Biochemist: The target is cytochrome C from Cytophagaceae: MKTISKFIMTVALGVAAFGFEAKAEDFPADIKPLMQKYTCFACHKVDARLVGPAYKDVAKKKYSVDKIVALIAKPQPSNWPGYPPMAPMTNVPKEDAVKLAKYIISLK

The starting binder is this nanobody: QVQLQESGGGVVGPGGSLRLACAFSGRTSGLLWMAWFRQTPGEERDFVAAIEWSDGSTSYGDFVEGRFTITRDNAKNTVNLQMNFLKPEDTADYYCAAQFRLSPAQLFVYWGQGTQVTVSS

Predicted complex (target, then binder):
């Protein structure tokens, strides 16, 4: 057992003092598999541009969930001058598109 | 399956010109656009230019200001970037990219290894 383990045990006092951690957090773990399945990370980041705009910048547009669902299926490239056009993402099930849209809107 | 190889980078004085080329090998089915991006160390990639494969329409990043022209050669599966009136701010690694539709619900972007453009002041 290393001295570091004893030091970590002492720091656990602070963890015990904050007994509620992010237990109620909507964990993006259910979003990551969808973004992988539909290859979203090939073109997008949350906080920075890549091929397309950052998802936080999409959130700043204040689109409704229904609007983002529609834009996934039928993008409007004129909304984003200075980026290459996004191709339609056909056959994304509405259930999955709604989950993705709710996540994107939640970003600030 | 898909490989992109950039060429034509180099060192040039301010106001000079360079012509970049990107050779694409592998499948051509599903190709949506080819594009150029650029990056300096520690920064995000910046969009430079794209050409849609279906109709040849082009788009450019704002900083281009009419100085660069993207063109394509369908017979050779290549795109070129003519860069004129180069400025020191144009110094970067220039990356070719190609977007493919892999399936109705999946897109992907292939990247080249980059070619360095240096505009010395």
């Amino acid at each position: 057992m290393k001295t570091i383990s004893k030091f970590i045990m002492t720091v656990a006092l602070g963890v015990a003092a904050f007994g509620f951690e992010a237990k109620a957090e909507d964990f993006p773990a259910d979003i990551k598999p969808l973004m992988q399945k539909y290859t979203c990370f090939a073109c997008h980041k949350v906080d920075a541009r890549l091929v397309g705009p950052a998802y936080k910048d999409v959130a700043k547009k204040k689109y409704s969930v229904d609007k983002i669902v529609a834009l996934i299926a039928k993008p409007q490239p004129s909304n984003w001058p200075g980026y290459p056009p996004m191709a339609p993402m056909t056959n994304v099930p509405k259930e999955d598109a709604v989950k993705l849209a709710k996540y994107i809107i939640s970003l600030k | 399956q898909v490989q992109l190889q950039e060429s034509g980078g180099g060192v040039v004085g301010p106001g000079g010109s360079l012509r970049l080329a990107c050779a694409f090998s592998g499948r051509t089915s599903g190709l949506l656009w080819m594009a150029w991006f650029r990056q300096t160390p520690g920064e995000e990639r910046d969009f430079v230019a794209a050409i849609e494969w279906s109709d040849g329409s082009t788009s450019y990043g704002d900083f281009v200001e009419g100085r660069f022209t993207i063109t394509r050669d369908n017979a050779k599966n290549t795109v070129n970037l003519q860069m004129n009136f180069l400025k020191p701010e144009d110094t970067a690694d220039y990356y070719c990219a190609a977007q493919f539709r892999l399936s109705p619900a999946q897109l992907f972007v292939y990247w080249g290894q980059g070619t360095q453009v240096t505009v010395s002041s």

Where do they meet?

Structural biologist: Largely on a proline-rich target loop, around Tyr83 to Asn91. The nanobody's Trp33 and Phe47 lie against it, while CDR3 runs along its far end and reaches target Lys37 to Thr39. Framework residues also cover target Val51 and form salt bridges with target Arg49. Numbering is sequential along each chain, not an antibody scheme. All structures and binding outcomes here are computed predictions, not measurements.

Biochemist: The first trial makes Glu52Met and Arg101Phe in the nanobody. What do the original residues touch?

Structural biologist: Glu52, in CDR2, rests on target Pro85, and Arg101, in CDR3, hydrogen-bonds to the backbone of target Pro88. Predicted affinity decreases. The variant cannot be placed reliably, so contacts offer no explanation. The starting design remains the template, the best design so far, on which mutations are made.

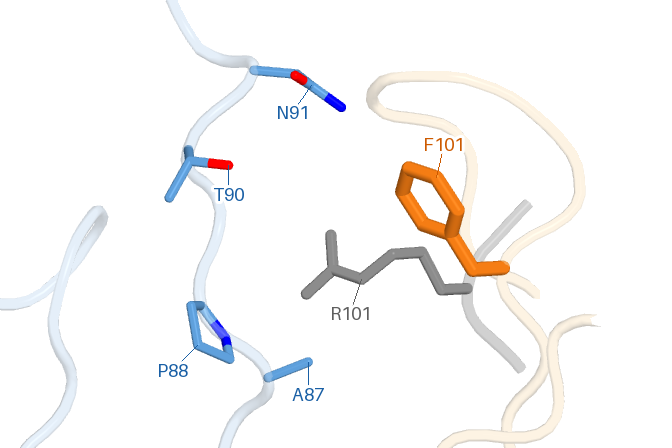
Arg101Phe near target Ala87, Pro88, Thr90 and Asn91, with the old side chain gray, the new one orange and target residues blue. Each close-up shows one of several predicted models, with close polar atoms joined by dashes; a bond that most other predictions lack is treated as absent in the text.

Biochemist: What about Ser59Lys with Gln99Leu?

Structural biologist: Ser59, in CDR2, only grazes target Tyr83, Pro84 and Pro85, and Gln99, in CDR3, brushes target Cys43, Pro85 and Ala87. Predicted affinity increases greatly, and both mutations enter the template. Lys59 hydrogen-bonds to the backbone of target Pro77, Trp80 and Tyr83 and lies against Pro81 and Pro85, while Leu99 makes little contact. Lysine's long reach may suit the loop's carbonyls, or leucine may be easier to bury than glutamine. This pair cannot separate those effects.

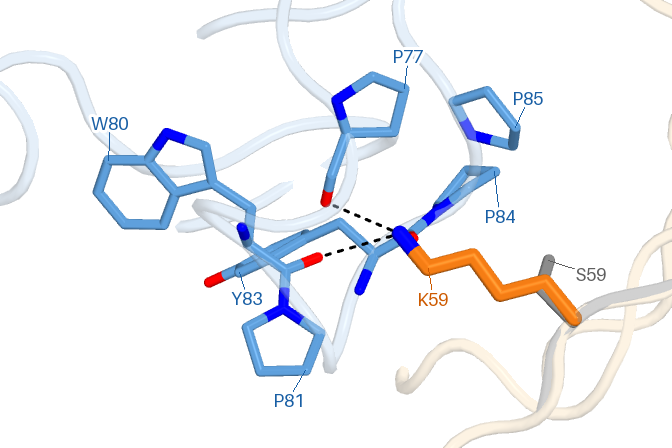
Ser59Lys among target Pro77, Trp80, Pro81, Tyr83 and Pro85, with the old binder laid onto the new pose.

Biochemist: How does Leu107Val fare alone?

Structural biologist: Leu107, in CDR3, contacts target Ala87 and Met89, and its backbone hydrogen-bonds to target Thr39. With valine, predicted affinity increases, so it joins the template. The backbone bond stays, but the packing drops away, so the contacts do not explain the gain. Perhaps a compact side chain lets the loop settle more comfortably.

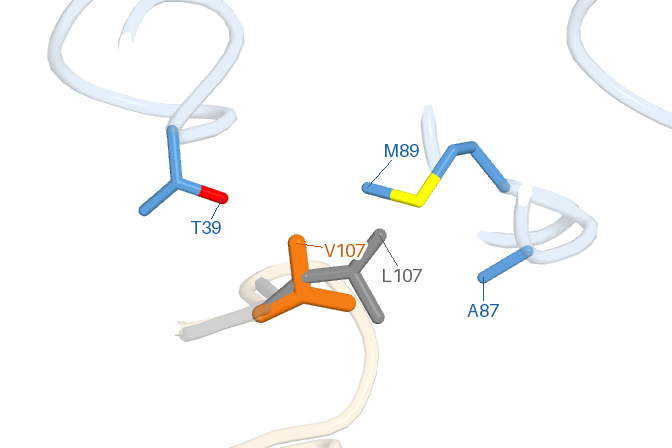
Leu107Val beside target Thr39, Ala87 and Met89.

Biochemist: And Lys59Phe together with Leu99Met?

Structural biologist: Lys59 has its hydrogen bonds to the target loop, and Leu99 skims target Cys43 and Ala87. Predicted affinity decreases sharply. Phe59 lies on target Tyr83, Pro84 and Pro85 without those bonds, while Met99 stays peripheral. Elsewhere, binder Phe37 loses target Pro84 and binder Val109 loses target Val51. That suggests a wider shift in fit, which either mutation could cause.

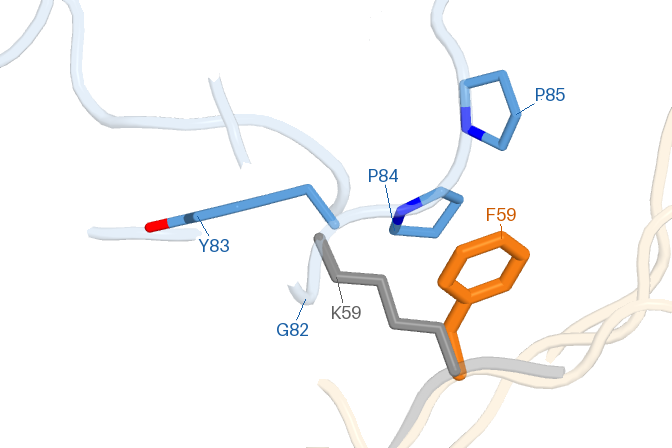
Lys59Phe against target Gly82 to Pro85, with the old binder superimposed on the new pose.

Biochemist: What happens with Trp33Lys and Pro104Ser?

Structural biologist: Trp33, in CDR1, sits against target Val51 and Pro84 and hydrogen-bonds to the Pro85 backbone. Pro104, in CDR3, meets target Asn91. There is a large decrease in predicted affinity, and no dependable binding arrangement emerges. Replacing a broad aromatic ring with a charge on a nonpolar patch is plausibly costly, though the serine may contribute.

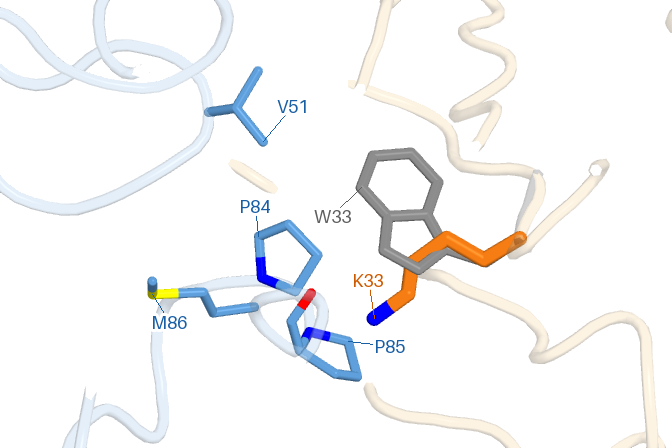
Trp33Lys near target Val51, Pro84, Pro85 and Met86, with the variant laid onto the earlier design's pose.

Biochemist: What does Lys59Val do by itself?

Structural biologist: It removes the side chain that bonds to the backbone of target Pro77, Trp80 and Tyr83. Predicted affinity is essentially unchanged, and the template keeps lysine. Val59 only brushes target Tyr83 and Pro85, while binder Trp33 gains packing against Pro85. The lysine's bonds therefore seem dispensable, perhaps because they barely repay the cost of taking its charge out of water. That cautions against crediting lysine alone for the earlier gain.

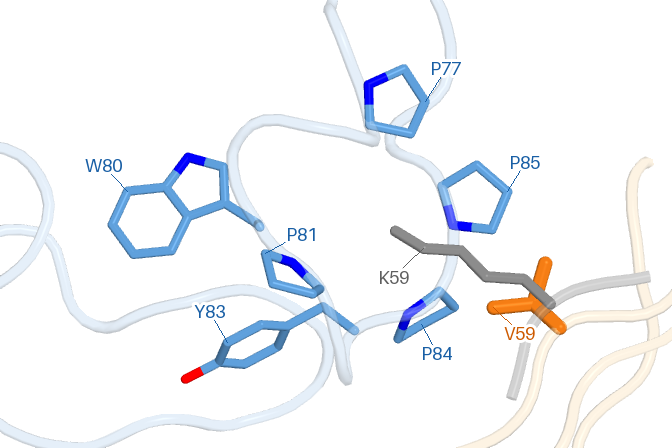
Lys59Val beside target Pro77, Trp80, Tyr83 and Pro85.

Biochemist: Next, Pro104Leu with Val107Glu?

Structural biologist: Pro104 touches target Asn91, and Val107 bonds through its backbone to target Thr39. Predicted affinity decreases steeply. Yet Leu104 adds a backbone hydrogen bond to target Asn91, and Glu107 keeps its bond and reaches target Met89. Target Pro85 loses contact with binder Lys59 but gains Trp33. A carboxylate beside nonpolar methionine may be the problem, although it is not tested alone.

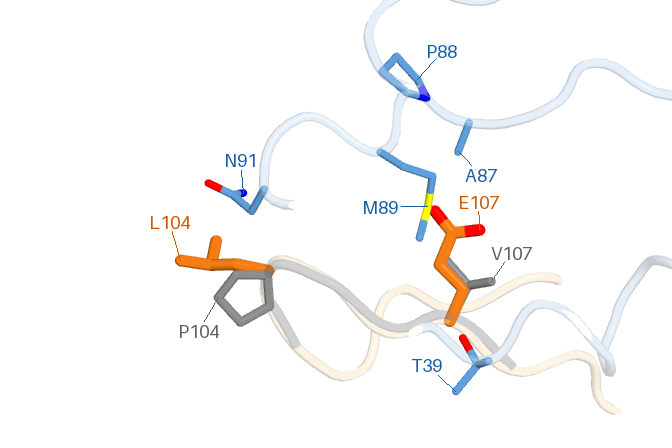
Val107Glu and Pro104Leu near target Thr39, Met89 and Asn91, with the old binder overlaid on the new pose.

Biochemist: What comes of Lys59Met and Arg101Ile?

Structural biologist: Both old side chains hydrogen-bond to target backbone, Lys59 around Trp80 and Arg101 at Pro88. Predicted affinity decreases greatly. The variant's placement is too uncertain to read contacts from. Neither replacement can donate a side-chain hydrogen bond, and since valine is tolerated at 59, suspicion leans toward Ile101, without proof.

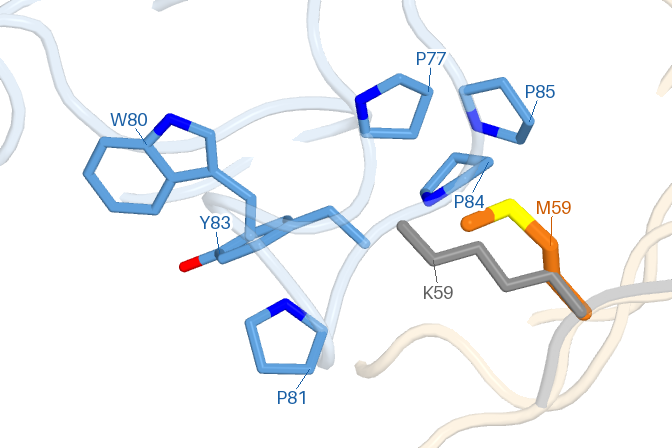
Lys59Met near target Pro77, Trp80 and Tyr83, with the variant superimposed on the earlier design's pose.

Biochemist: How about Leu32Arg with Arg101Thr?

Structural biologist: Leu32, in CDR1, lightly touches target Ala87, next to where Arg101 bonds to target Pro88. Here predicted affinity decreases. Arg32 merely grazes target Pro88, and Thr101 does the same at Ala87. Threonine is probably too short to keep the hydrogen bond, and the new arginine supplies no substitute.

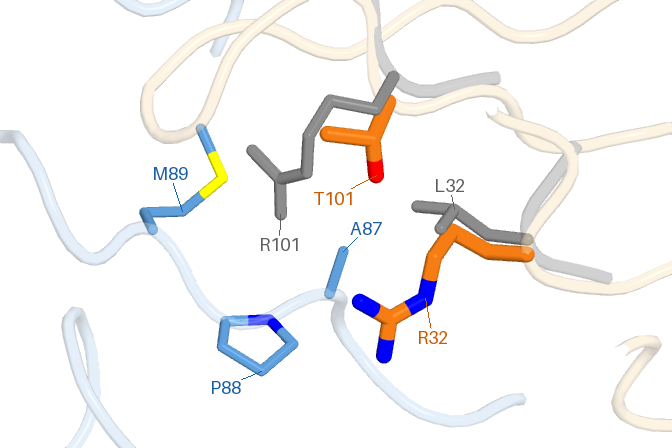
Arg101Thr and Leu32Arg beside target Ala87, Pro88 and Met89.

Biochemist: And Arg101Phe paired with Ala105Pro?

Structural biologist: Arg101 has its bond to target Pro88, and Ala105, also in CDR3, rests against target Tyr38. The pair decreases predicted affinity. Phe101 contacts target Met89 with no hydrogen bond, and Pro105 touches target Tyr38 and Asn91. Binder Leu32 and Trp33 gain packing, but Pro104 loses target Asn91. The missing bond or a stiffened loop could outweigh the added contact.

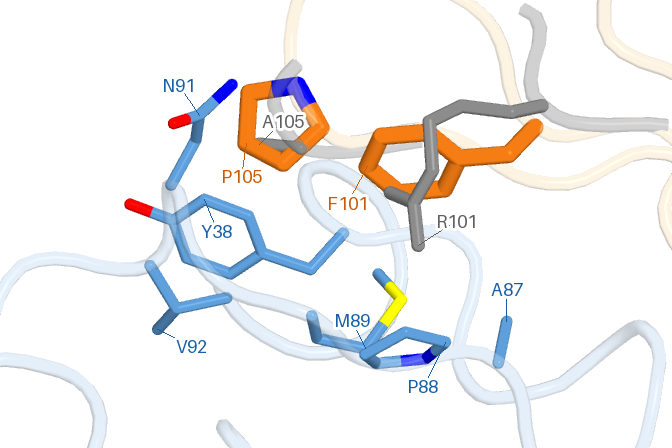
Ala105Pro and Arg101Phe near target Tyr38, Pro88, Met89 and Asn91, with the old binder laid onto the new pose.

Biochemist: What about Gln106Ser and Val109Ile?

Structural biologist: Both are in CDR3. Gln106 hydrogen-bonds to the backbone of target Lys37 and leans on Thr39, while Val109 meets target Val51. Predicted affinity stays about level, and neither is carried forward. Ser106 keeps the Thr39 contact without the bond, and Ile109 still covers Val51. Either that bond matters little or isoleucine offsets its loss.

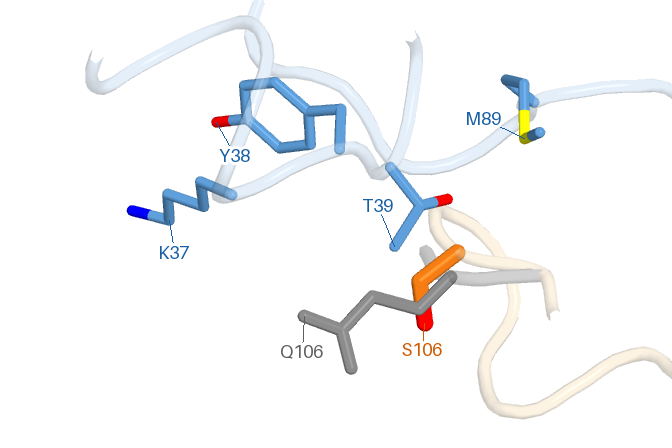
Gln106Ser beside target Lys37, Tyr38 and Thr39, with the old binder overlaid on the new pose.

Biochemist: What is the effect of Leu99Arg?

Structural biologist: Leu99 makes only glancing contact with target Cys43 and Ala87. Predicted affinity decreases sharply, and the modelled complex has no trustworthy arrangement. As a single mutation, it shows that a lightly touching position can matter a great deal. There may be no room there for a long, charged side chain.

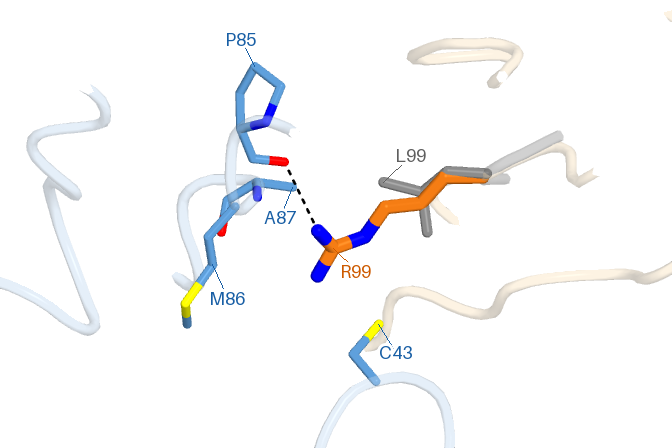
Leu99Arg near target Cys43, Pro85, Met86 and Ala87.

Biochemist: How do Arg101Gln and Val107Ile do?

Structural biologist: Arg101 bonds to target Pro88, and the Val107 backbone to target Thr39. The result is a decrease in predicted affinity. Both bonds survive, Ile107 reaches target Met89, and binder Leu32, Trp33 and Pro104 gain interactions, so the contacts do not account for it. Extra bulk at 107 would fit the earlier preference for valine over leucine, but glutamine could also be responsible.

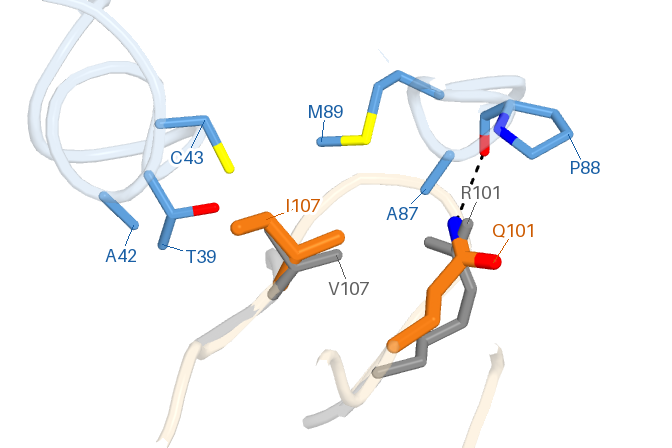
Val107Ile and Arg101Gln among target Thr39, Ala87, Pro88 and Met89.

Biochemist: And Arg101Tyr with Pro104Leu?

Structural biologist: In the template, Arg101 bonds to the target Pro88 backbone and Pro104 lies against target Asn91. Predicted affinity increases, making this the new template. Tyr101 keeps the bond and also packs against target Ala87 and Pro88. Leu104 retains the Asn91 contact and forms backbone-to-backbone hydrogen bonds with target Thr90 and Asn91. Binder Leu32 and Trp33 pick up target Ala87 and Pro85, respectively. Tyrosine combines a ring with a donor group, and replacing proline frees a backbone NH, so either or both may help.

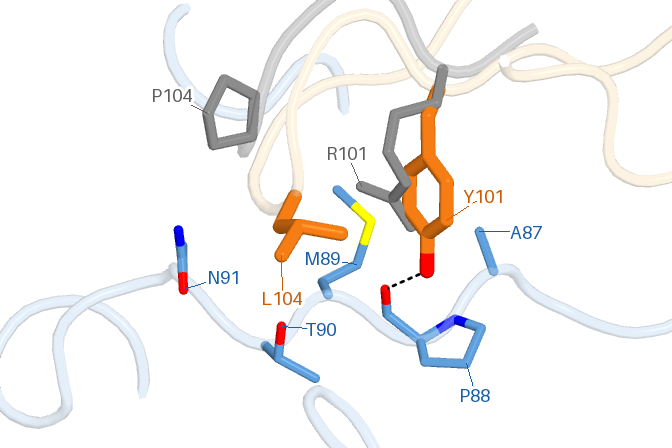
Pro104Leu and Arg101Tyr along target Ala87 to Asn91.

Biochemist: What follows from Gln106Met and Val107Ile?

Structural biologist: Gln106 bonds to target Lys37 and touches Thr39. Val107 bonds to target Thr39 and, in this template, also contacts Met89. Predicted affinity decreases. Met106 keeps only the packing, Ile107 makes the same contacts as valine, and binder Ala105 gains target Val92. Because the serine variant loses the Lys37 bond without evident cost, crowding at 107 is a reasonable suspect, though unconfirmed.

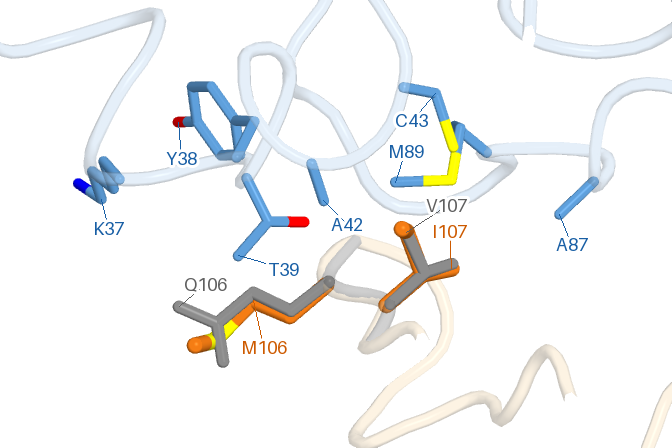
Val107Ile and Gln106Met near target Lys37, Thr39 and Met89.

Biochemist: What about Leu32Met with Leu104Asn?

Structural biologist: Leu32 sits on target Ala87, and Leu104 pairs with the backbone of target Thr90 and Asn91. Predicted affinity decreases by a wide margin. Met32 spreads across target Pro85 to Pro88, but Asn104 hardly reaches target Asn91, to which binder Ser103 now bonds. Losing the backbone pairing may be the cost, or methionine may push the partners out of register.

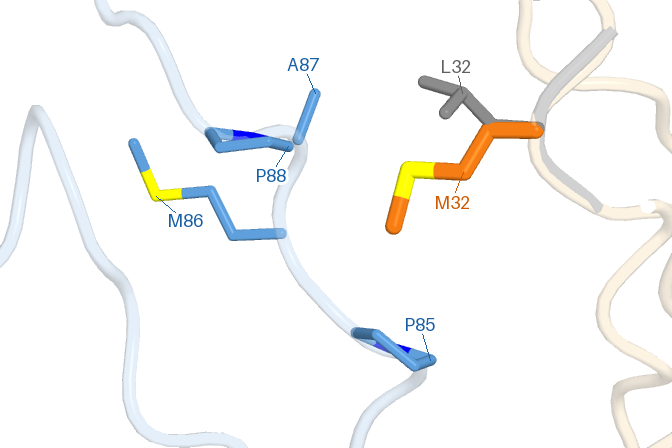
Leu32Met against target Pro85 to Pro88, with the old binder superimposed on the new pose.

Biochemist: How does Ala105Ser fare?

Structural biologist: Ala105 contacts target Tyr38 and Asn91. Predicted affinity holds roughly steady, so alanine stays. Ser105 keeps both contacts and adds target Val92, suggesting that either small side chain fits.

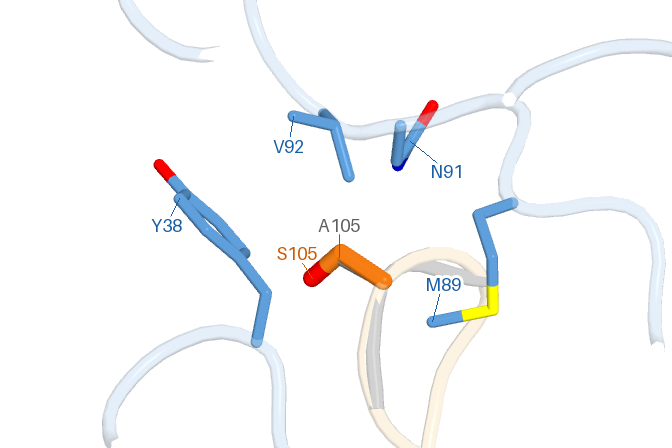
Ala105Ser among target Tyr38, Met89, Asn91 and Val92.

Biochemist: And Glu52Ser?

Structural biologist: Glu52 now only skims target Pro85. There is no appreciable change in predicted affinity, and the template keeps glutamate. Ser52 has no consistent target contact, and binder Trp33 loses its packing against Pro85. The glutamate appears to contribute little in this setting.

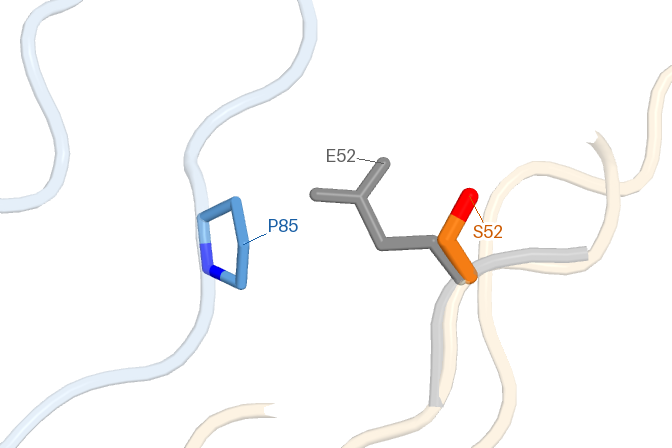
Glu52Ser beside target Pro85.

Biochemist: Which design is best overall?

Structural biologist: The one carrying Ser59Lys, Gln99Leu, Arg101Tyr, Pro104Leu and Leu107Val. Its predicted affinity is far above that of the start, and its interface is modelled with confidence. Its sequence is: QVQLQESGGGVVGPGGSLRLACAFSGRTSGLLWMAWFRQTPGEERDFVAAIEWSDGSTKYGDFVEGRFTITRDNAKNTVNLQMNFLKPEDTADYYCAALFYLSLAQVFVYWGQGTQVTVSS

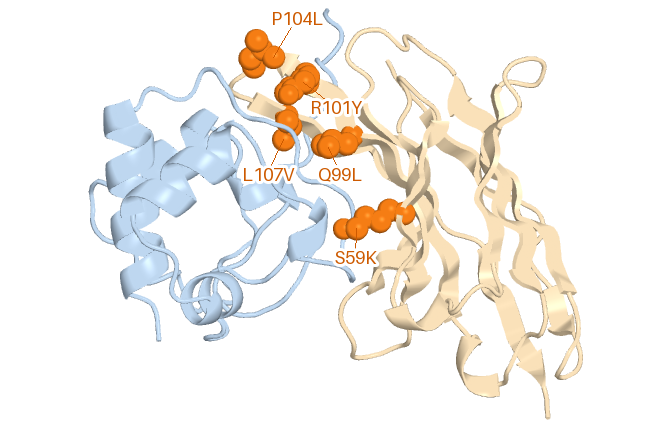
The whole final complex, with the target pale blue, the binder pale orange and side chains that differ from the start as orange spheres.

Biochemist: So what does this target want from a binder?

Structural biologist: The predictions favor nonpolar packing along its proline-rich loop, combined with hydrogen bonds to exposed backbone. The binder's aromatic Trp33, Phe37, Phe47 and Trp111 cover target Val51 and Gly82 to Pro85, while its acidic Glu44 and Asp46 pair with target Lys45 and Arg49. Of those binder positions, only 33 is varied, and never alone.

In CDR3, the favored combination is leucine at 99, tyrosine at 101 to both pack and bond, leucine at 104 with its backbone paired to the target's, and compact valine at 107, the only gain isolated by a single mutation. There is some latitude elsewhere: lysine or valine at 59, alanine or serine at 105, and glutamate or serine at 52.

The predictions argue against arginine at 99 and, less directly because the mutations come in pairs, against lysine at 33, phenylalanine at 59, asparagine at 104, glutamate or isoleucine at 107, and side chains at 101 that cannot bond to target Pro88. They appear to favor a comfortable fit over simply adding contacts.